The starting design was a 74-residue helical minibinder set against a bacterial methylated-DNA--protein-cysteine methyltransferase. All structures and binding effects described here came from computed models of the complex, and none was measured.

Target sequence: MRFADKVRRVVSRIPKGKTMTYKEVAARAGNPKAARAVGAIMRANRDPKTVPCHRVVRSDGALGGYSRGGKAVKKRLLTKEGALR

Starting binder: DEEEEEEVEGLSDRTLVRLIILNLYIMRVSKDPEIADEAANKMVLYYNDLVKRKGQDEADELLEIAERIADALA

Predicted complex (target, then binder):
Amino acid sequence: MRFADKVRRVVSRIPKGKTMTYKEVAARAGNPKAARAVGAIMRANRDPKTVPCHRVVRSDGALGGYSRGGKAVKKRLLTKEGALR
Amino acid sequence: DEEEEEEVEGLSDRTLVRLIILNLYIMRVSKDPEIADEAANKMVLYYNDLVKRKGQDEADELLEIAERIADALA
Repeated sequence: MRFADKVRRVVSRIPKGKTMTYKEVAARAGNPKAARAVGAIMRANRDPKTVPCHRVVRSDGALGGYSRGGKAVKKRLLTKEGALR
Repeated sequence: DEEEEEEVEGLSDRTLVRLIILNLYIMRVSKDPEIADEAANKMVLYYNDLVKRKGQDEADELLEIAERIADALA
């Protein structure tokens, strides 16, 4: 199974109300050095129902980008899900 | 793949960046999910080789630039 497939699988399993960091997703997908590439894969995601990429955030606490309306939409989704306060 | 990785070793840094841009673009615009998935895996292959050649920080900067270019093309 290739890295991008593993990334999507890892992210698909993040529960509502939880988050995971790009670095942690990269590690679970088998390449801990590829956090930036995880970000690129998430930003190109076109199936947010199956792959909830808004639940992937930066390790420094910042949200990171979100291609479907930017950080504001991402923050609202995470707040609605109970992952942010 | 190992075979794809061997082929990448002969490419210039400039060519690697151009291929990353191309595959990022394909990831964003392709209507075929299998083509988009293949492009994502190729982008990762080329990115990993940039990390080996130029280090993590510079490869990350180049990937960020490549994403901006691909986004502008889409």

Helix 3 of the binder supplied much of the interface. Its D37 and E38 formed salt bridges with target R8 and R2, its N41 hydrogen-bonded to the backbone of target F3 and A4, and its M43, V44, Y47 and N48 continued the contact along the helix. From helix 4, D60 and L63 lay against target R36, while E67 paired with target R43. On helix 2, M27 rested on target I41 and A44, and binder S30, in the following loop, reached target R46.

## Candidate 1: L63I

Binder L63, which leaned on target R36, was changed to its isomer isoleucine. The predicted effect was strongly negative. I63 still met target R36, and binder E64 now did too, so no lost contact explained the result. Isoleucine branches closer to the backbone and may have fitted this helical position less well than leucine.

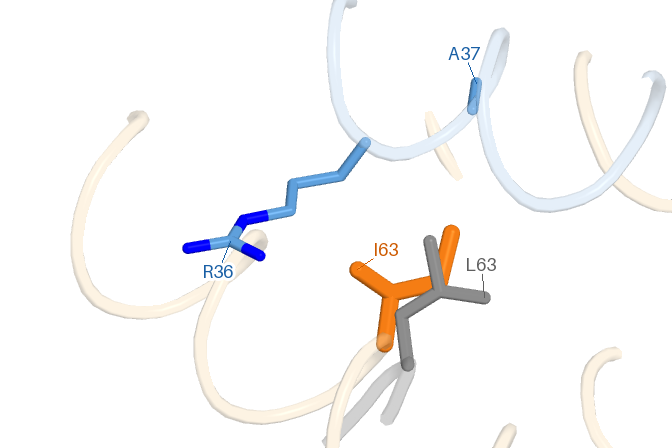
Binder L63I beside target R36 and A37, with the old side chain in gray, the new one in orange and target residues in blue. In every panel, a dashed line is a polar contact in that particular model; only those that persist from model to model count as bonds in the text.

## Candidate 2: R28E

R28E reversed the charge of a binder residue on helix 2 that only grazed target A44 and R46. This had a large negative predicted effect. The binder could no longer be placed reliably on the target. An acid might have seemed suited to such an arginine-rich surface, and the faint original contacts did not account for the loss.

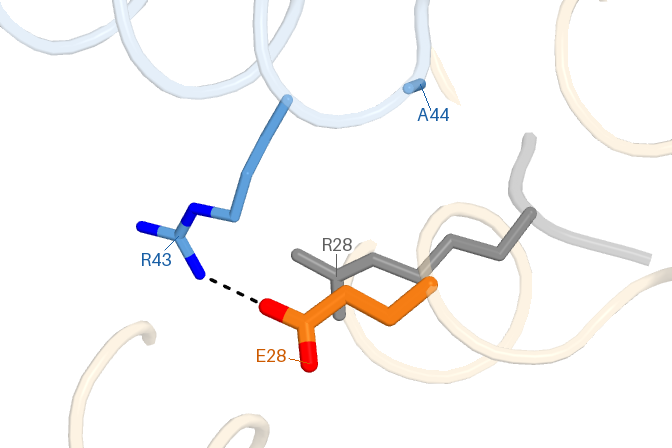
Binder R28E near target R43 and A44.

## Candidate 3: S30N, D37G and E38K

Binder S30 made a backbone hydrogen bond with target R46, D37 paired with target R8 while lying near target D5, and E38 paired with target R2. With all three mutated, the predicted effect was negative. N30 kept the hydrogen bond, but both salt bridges disappeared, and binder M27 came off target I41. Losing the two charge pairs probably outweighed any relief from repulsion with target D5.

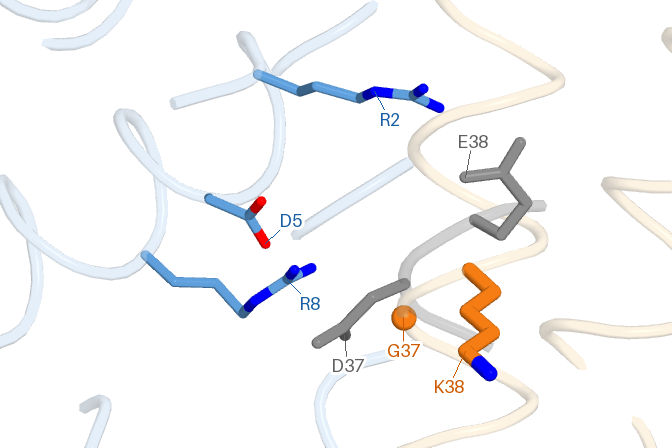
Binder D37G and E38K with target R2, D5 and R8.

## Candidate 4: R28W, A40P and N41L

Of these binder residues, N41 was the most engaged, touching target R2 and bonding to the backbone of F3 and A4. Binder R28 skimmed target A44 and R46, and binder A40 skimmed target A4 and I41. The combination was sharply negative in its predicted effect, and no dependable complex emerged. Proline could have distorted helix 3, and leucine cannot make asparagine's side-chain hydrogen bonds, but the causes could not be separated.

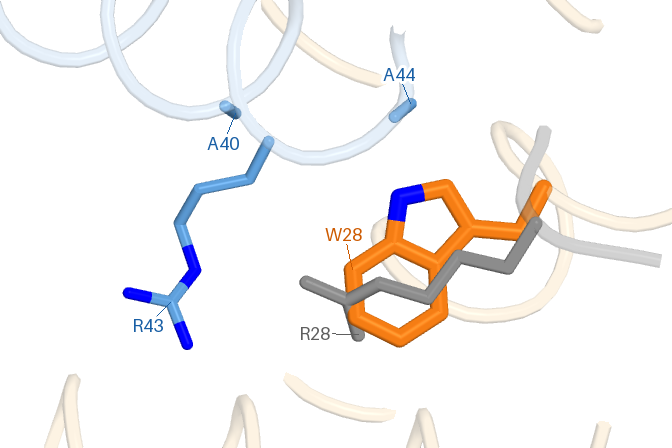
Binder R28W alongside target A40, R43 and A44.

## Candidate 5: V29T, A36R and E38D

In the binder, V29 lightly brushed target R46, A36 had no lasting partner, and E38 formed the salt bridge with target R2. The predicted effect was positive, and this candidate replaced the start as the best design so far.

T29 remained peripheral, the shorter D38 kept the bridge, and binder N41 gained contact with target A4. The new binder R36 lay against target R46 despite their like charges. Arginines can stack through their flat ends, which may have helped, though no mutation was tested alone.

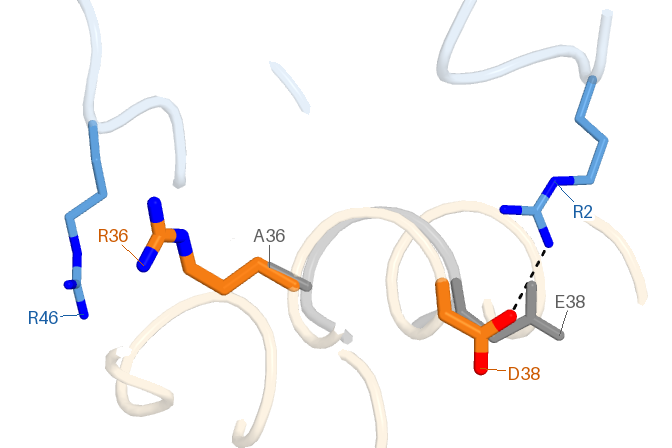
Binder E38D and A36R with target R2 and R46.

## Candidate 6: R36H, D38E and L63Y

These mutations altered binder R36, which rested on target R46, binder D38, which paired with target R2, and binder L63, which touched target R36 and A37. Together they had a strongly negative predicted effect.

Y63 hydrogen-bonded to the backbone of target R36, and binder D60 gained a salt bridge to that residue. However, H36 made only glancing contacts, E38 had no steady partner, and binder N48 lost its hydrogen bond to target N31. Since E38 had reached target R2 in the starting design, a shift of the whole binder seemed likelier than a fault of glutamate itself.

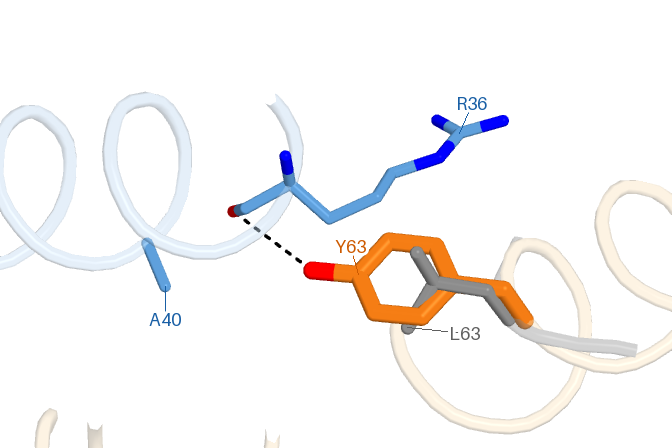
Binder L63Y next to target R36 and A40.

## Candidate 7: R36Q, M43W and E67W

Glutamine replaced binder R36 beside target R46. Tryptophans replaced binder M43, then loosely touching target A37, A40 and I41, and binder E67, which lay on target A40 and paired with R43. The predicted effect was heavily negative. The model gave no trustworthy binding arrangement, perhaps because two large rings could not fit against the target helix.

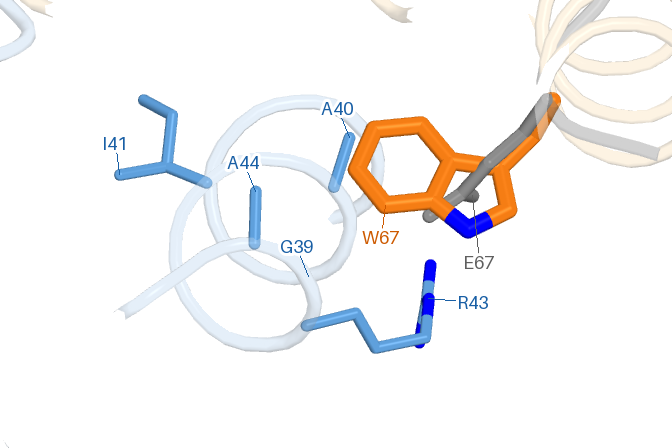
Binder E67W with target G39, A40, I41, R43 and A44.

## Candidate 8: S30E, N41V and D60E

In the best design so far, S30 just reached target R46, N41 touched target R2 and A4 and bonded to the A4 backbone, and D60 lay against target R36. Mutating them produced a large negative predicted effect and left the binder's placement uncertain. Valine has no amide to bond with the target backbone, a plausible cause that echoed N41L, although both came with other mutations.

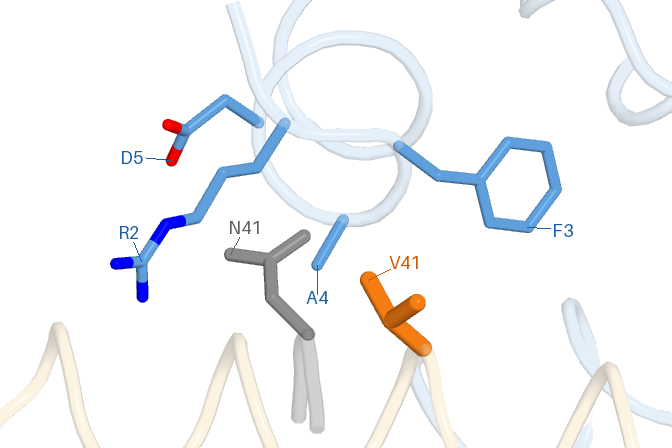
Binder N41V among target R2, F3, A4 and D5.

## Candidate 9: D60Q, L63Y and E67W

All three mutations fell on binder helix 4, where D60 met target R36, L63 met target R36 and A37, and E67 met target A40 and R43. The predicted effect was markedly negative, with no reliable docking to inspect. Removing two acids beside target arginines while adding two bulky rings may have spoiled both charge and shape matching.

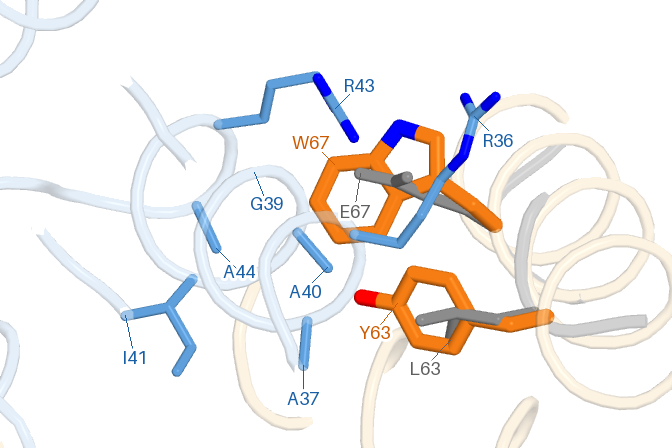
Binder E67W and L63Y with target residues including R36, A37, A40 and R43.

## Candidate 10: E3R, I20L and E64D

Binder E3 and I20 had no sustained contact with the target, and E64 only brushed target R36. Here the predicted effect was positive, and all three mutations were carried forward.

D64 formed a salt bridge with target R36, binder M43 settled onto target A37 and I41, and binder R28 no longer sat near the like-charged target R43. The new charge pair was the most direct explanation, but R3 and L20, still off the interface, could have contributed through the binder's fold.

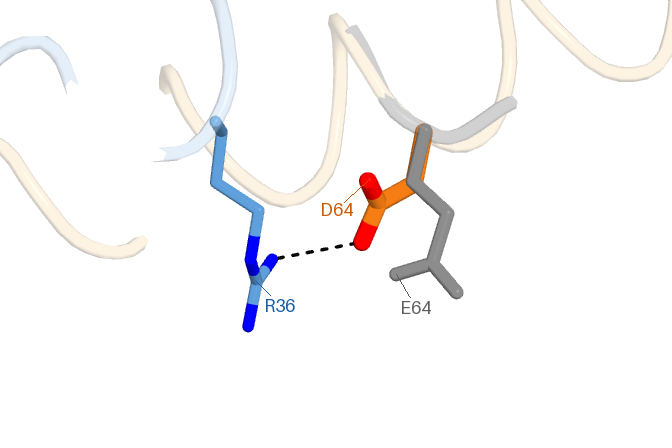
Binder E64D beside target R36.

## Candidate 11: M27Y, R28F and V44I

Binder M27 sat on target I41 and A44, R28 by now made a backbone hydrogen bond with target R46, and V44 touched target F3. Two aromatic residues and an isoleucine in their places gave a strongly negative predicted effect. No convincing complex was modelled. Crowding around helix 2 was one possible cause.

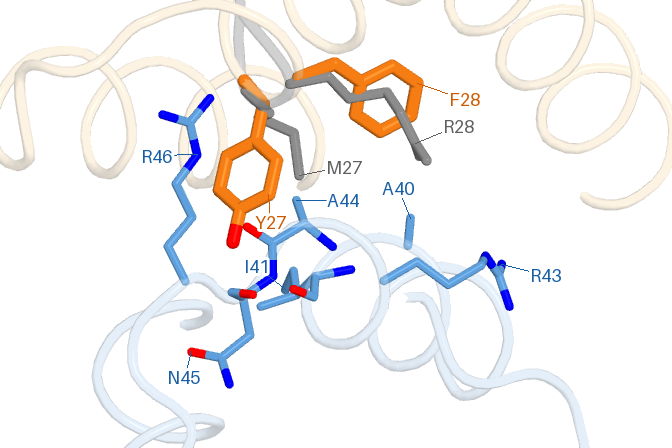
Binder M27Y and R28F with target residues including I41, R43, A44 and R46.

## Candidate 12: M27I

M27I changed only the binder residue resting on target I41 and A44, and kept it hydrophobic. Its predicted effect was negative by a wide margin, and the binder had no well-defined position. Hydrophobicity alone was apparently insufficient. The site may have needed methionine's slender, flexible reach, which neither isoleucine nor the earlier tyrosine offered.

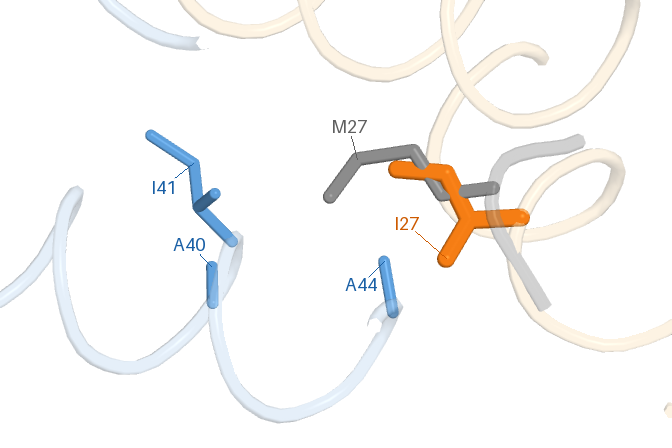
Binder M27I near target A40, I41 and A44.

## Candidate 13: Y47H

Binder Y47 hydrogen-bonded to the backbone of target K33 and lay against target A34 and A37. Exchanging it for histidine had a positive predicted effect, making this the best design so far. H47 only grazed target K33 and A37, and binder N41 lost its packing against target A4, so the contacts did not explain the gain. The smaller ring may have let neighbouring residues sit more comfortably.

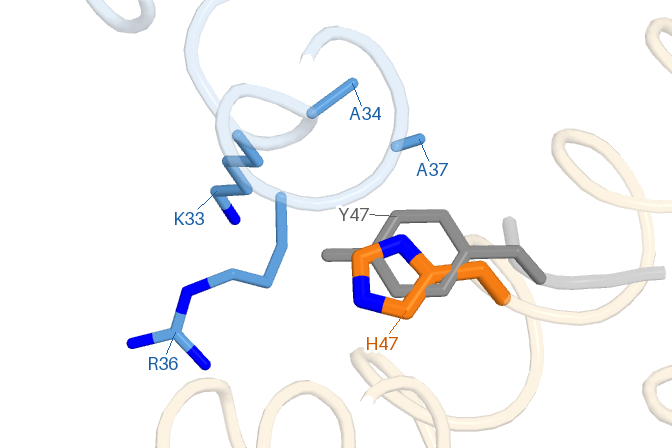
Binder Y47H with target K33, A34, R36 and A37.

## Candidate 14: D60Q

Binder D60, lying against target R36, became a longer, neutral glutamine. The predicted effect proved strongly negative, even though Q60 kept the contact and added a hydrogen bond to the same arginine. A short acidic side chain probably suited this positively charged spot better, a reading consistent with the earlier combinations containing D60E and D60Q.

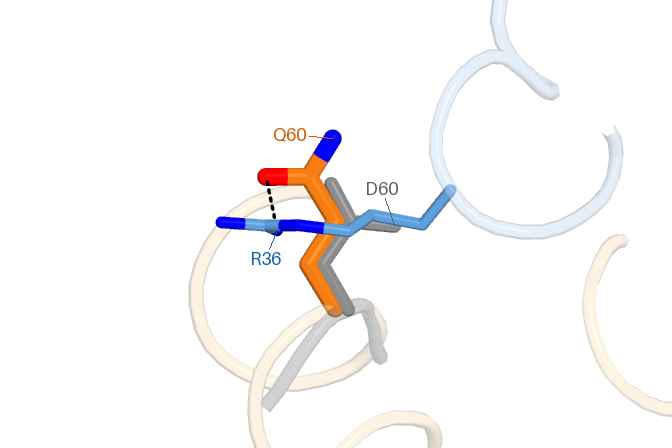
Binder D60Q next to target R36.

## Candidate 15: I35A, V51I and E67M

Binder I35 had no regular target partner, V51 skimmed target K33, and E67 touched target A40 while pairing with R43. The predicted effect was roughly neutral, and the mutations were not kept. A35 stayed off the interface, I51 rested on target K33, and M67 lay on target R36 and A40. Binder D71 took over the salt bridge to target R43, which may have offset the removal of E67.

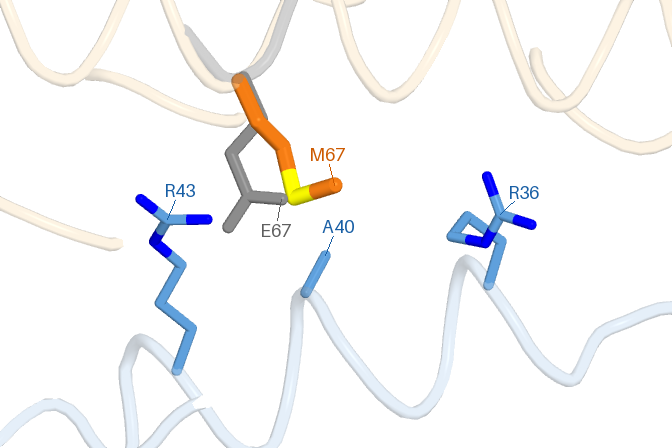
Binder E67M with target R36, A40 and R43.

## Candidate 16: S30D, V44A and V51I

Before these mutations, binder S30 made a backbone hydrogen bond with target R46, V44 touched target F3, and V51 brushed target K33. The net predicted effect was negligible, so the best design so far stood. D30 lost the hydrogen bond, binder A44 still reached target F3, and I51 made fuller contact with target K33. Small gains and losses may have cancelled.

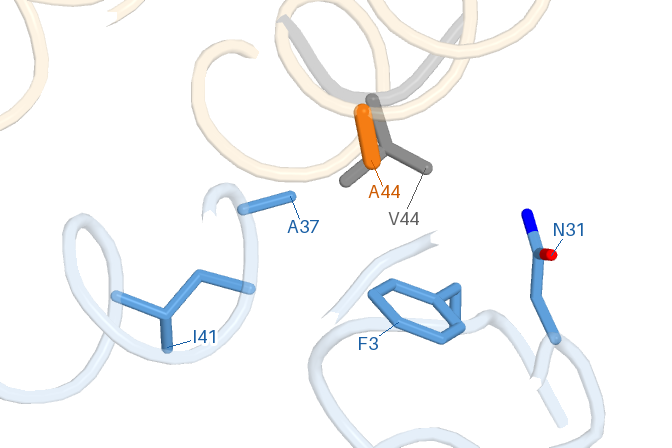
Binder V44A among target F3, N31, A37 and I41.

## The resulting design and the target's preferences

Candidate 13 was the best overall. It carried E3R, I20L, V29T, A36R, E38D, Y47H and E64D, whose combined predicted effect relative to the start was strongly positive, and its interface was modelled with confidence.

Final binder: DEREEEEVEGLSDRTLVRLLILNLYIMRTSKDPEIRDDAANKMVLYHNDLVKRKGQDEADELLDIAERIADALA

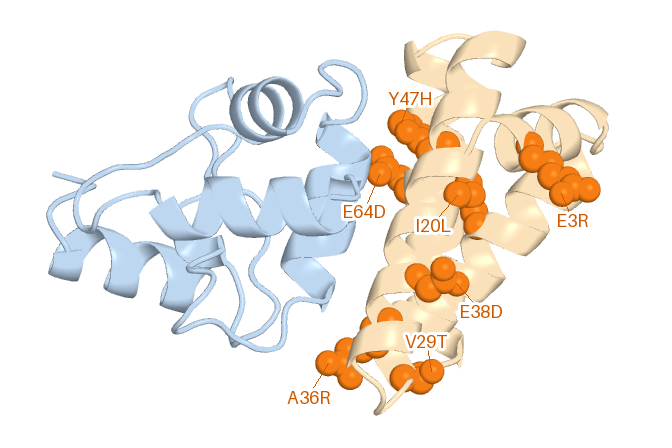
The whole final complex, with the target in pale blue, the binder in pale orange and side chains that differ from the start as orange spheres.

The predictions favored acids facing most of the target's interface arginines: binder D37 at R8, D38 at R2, D60 and D64 at R36, and E67 at R43. D60 had the clearest individual support, while E67 appeared replaceable when another acid reached its partner. Target R46 was the exception, held by backbone hydrogen bonds with binder R28 and S30 and by contact with binder R36.

Between these charges, the models favored flexible hydrophobic side chains of moderate size: binder M27 on target I41 and A44, M43 on target A37 and I41, and L63 on target R36 and A37. Either valine or alanine at binder position 44 reached target F3. The binder's amides supplied hydrogen bonds, N41 to the backbone of target F3 and A4, N48 to target N31, and Q56 to the backbone of target K33. At binder position 47, histidine was preferred to tyrosine despite making less contact.

On the binder, the predictions argued directly against isoleucine at 27 or 63, glutamate at 28 and glutamine at 60. Less certainly, because the mutations came in groups, they disfavored stripping the acids from 37 and 38, making 41 hydrophobic, putting proline in helix 3, and adding large aromatic rings at 27, 28, 43, 63 or 67.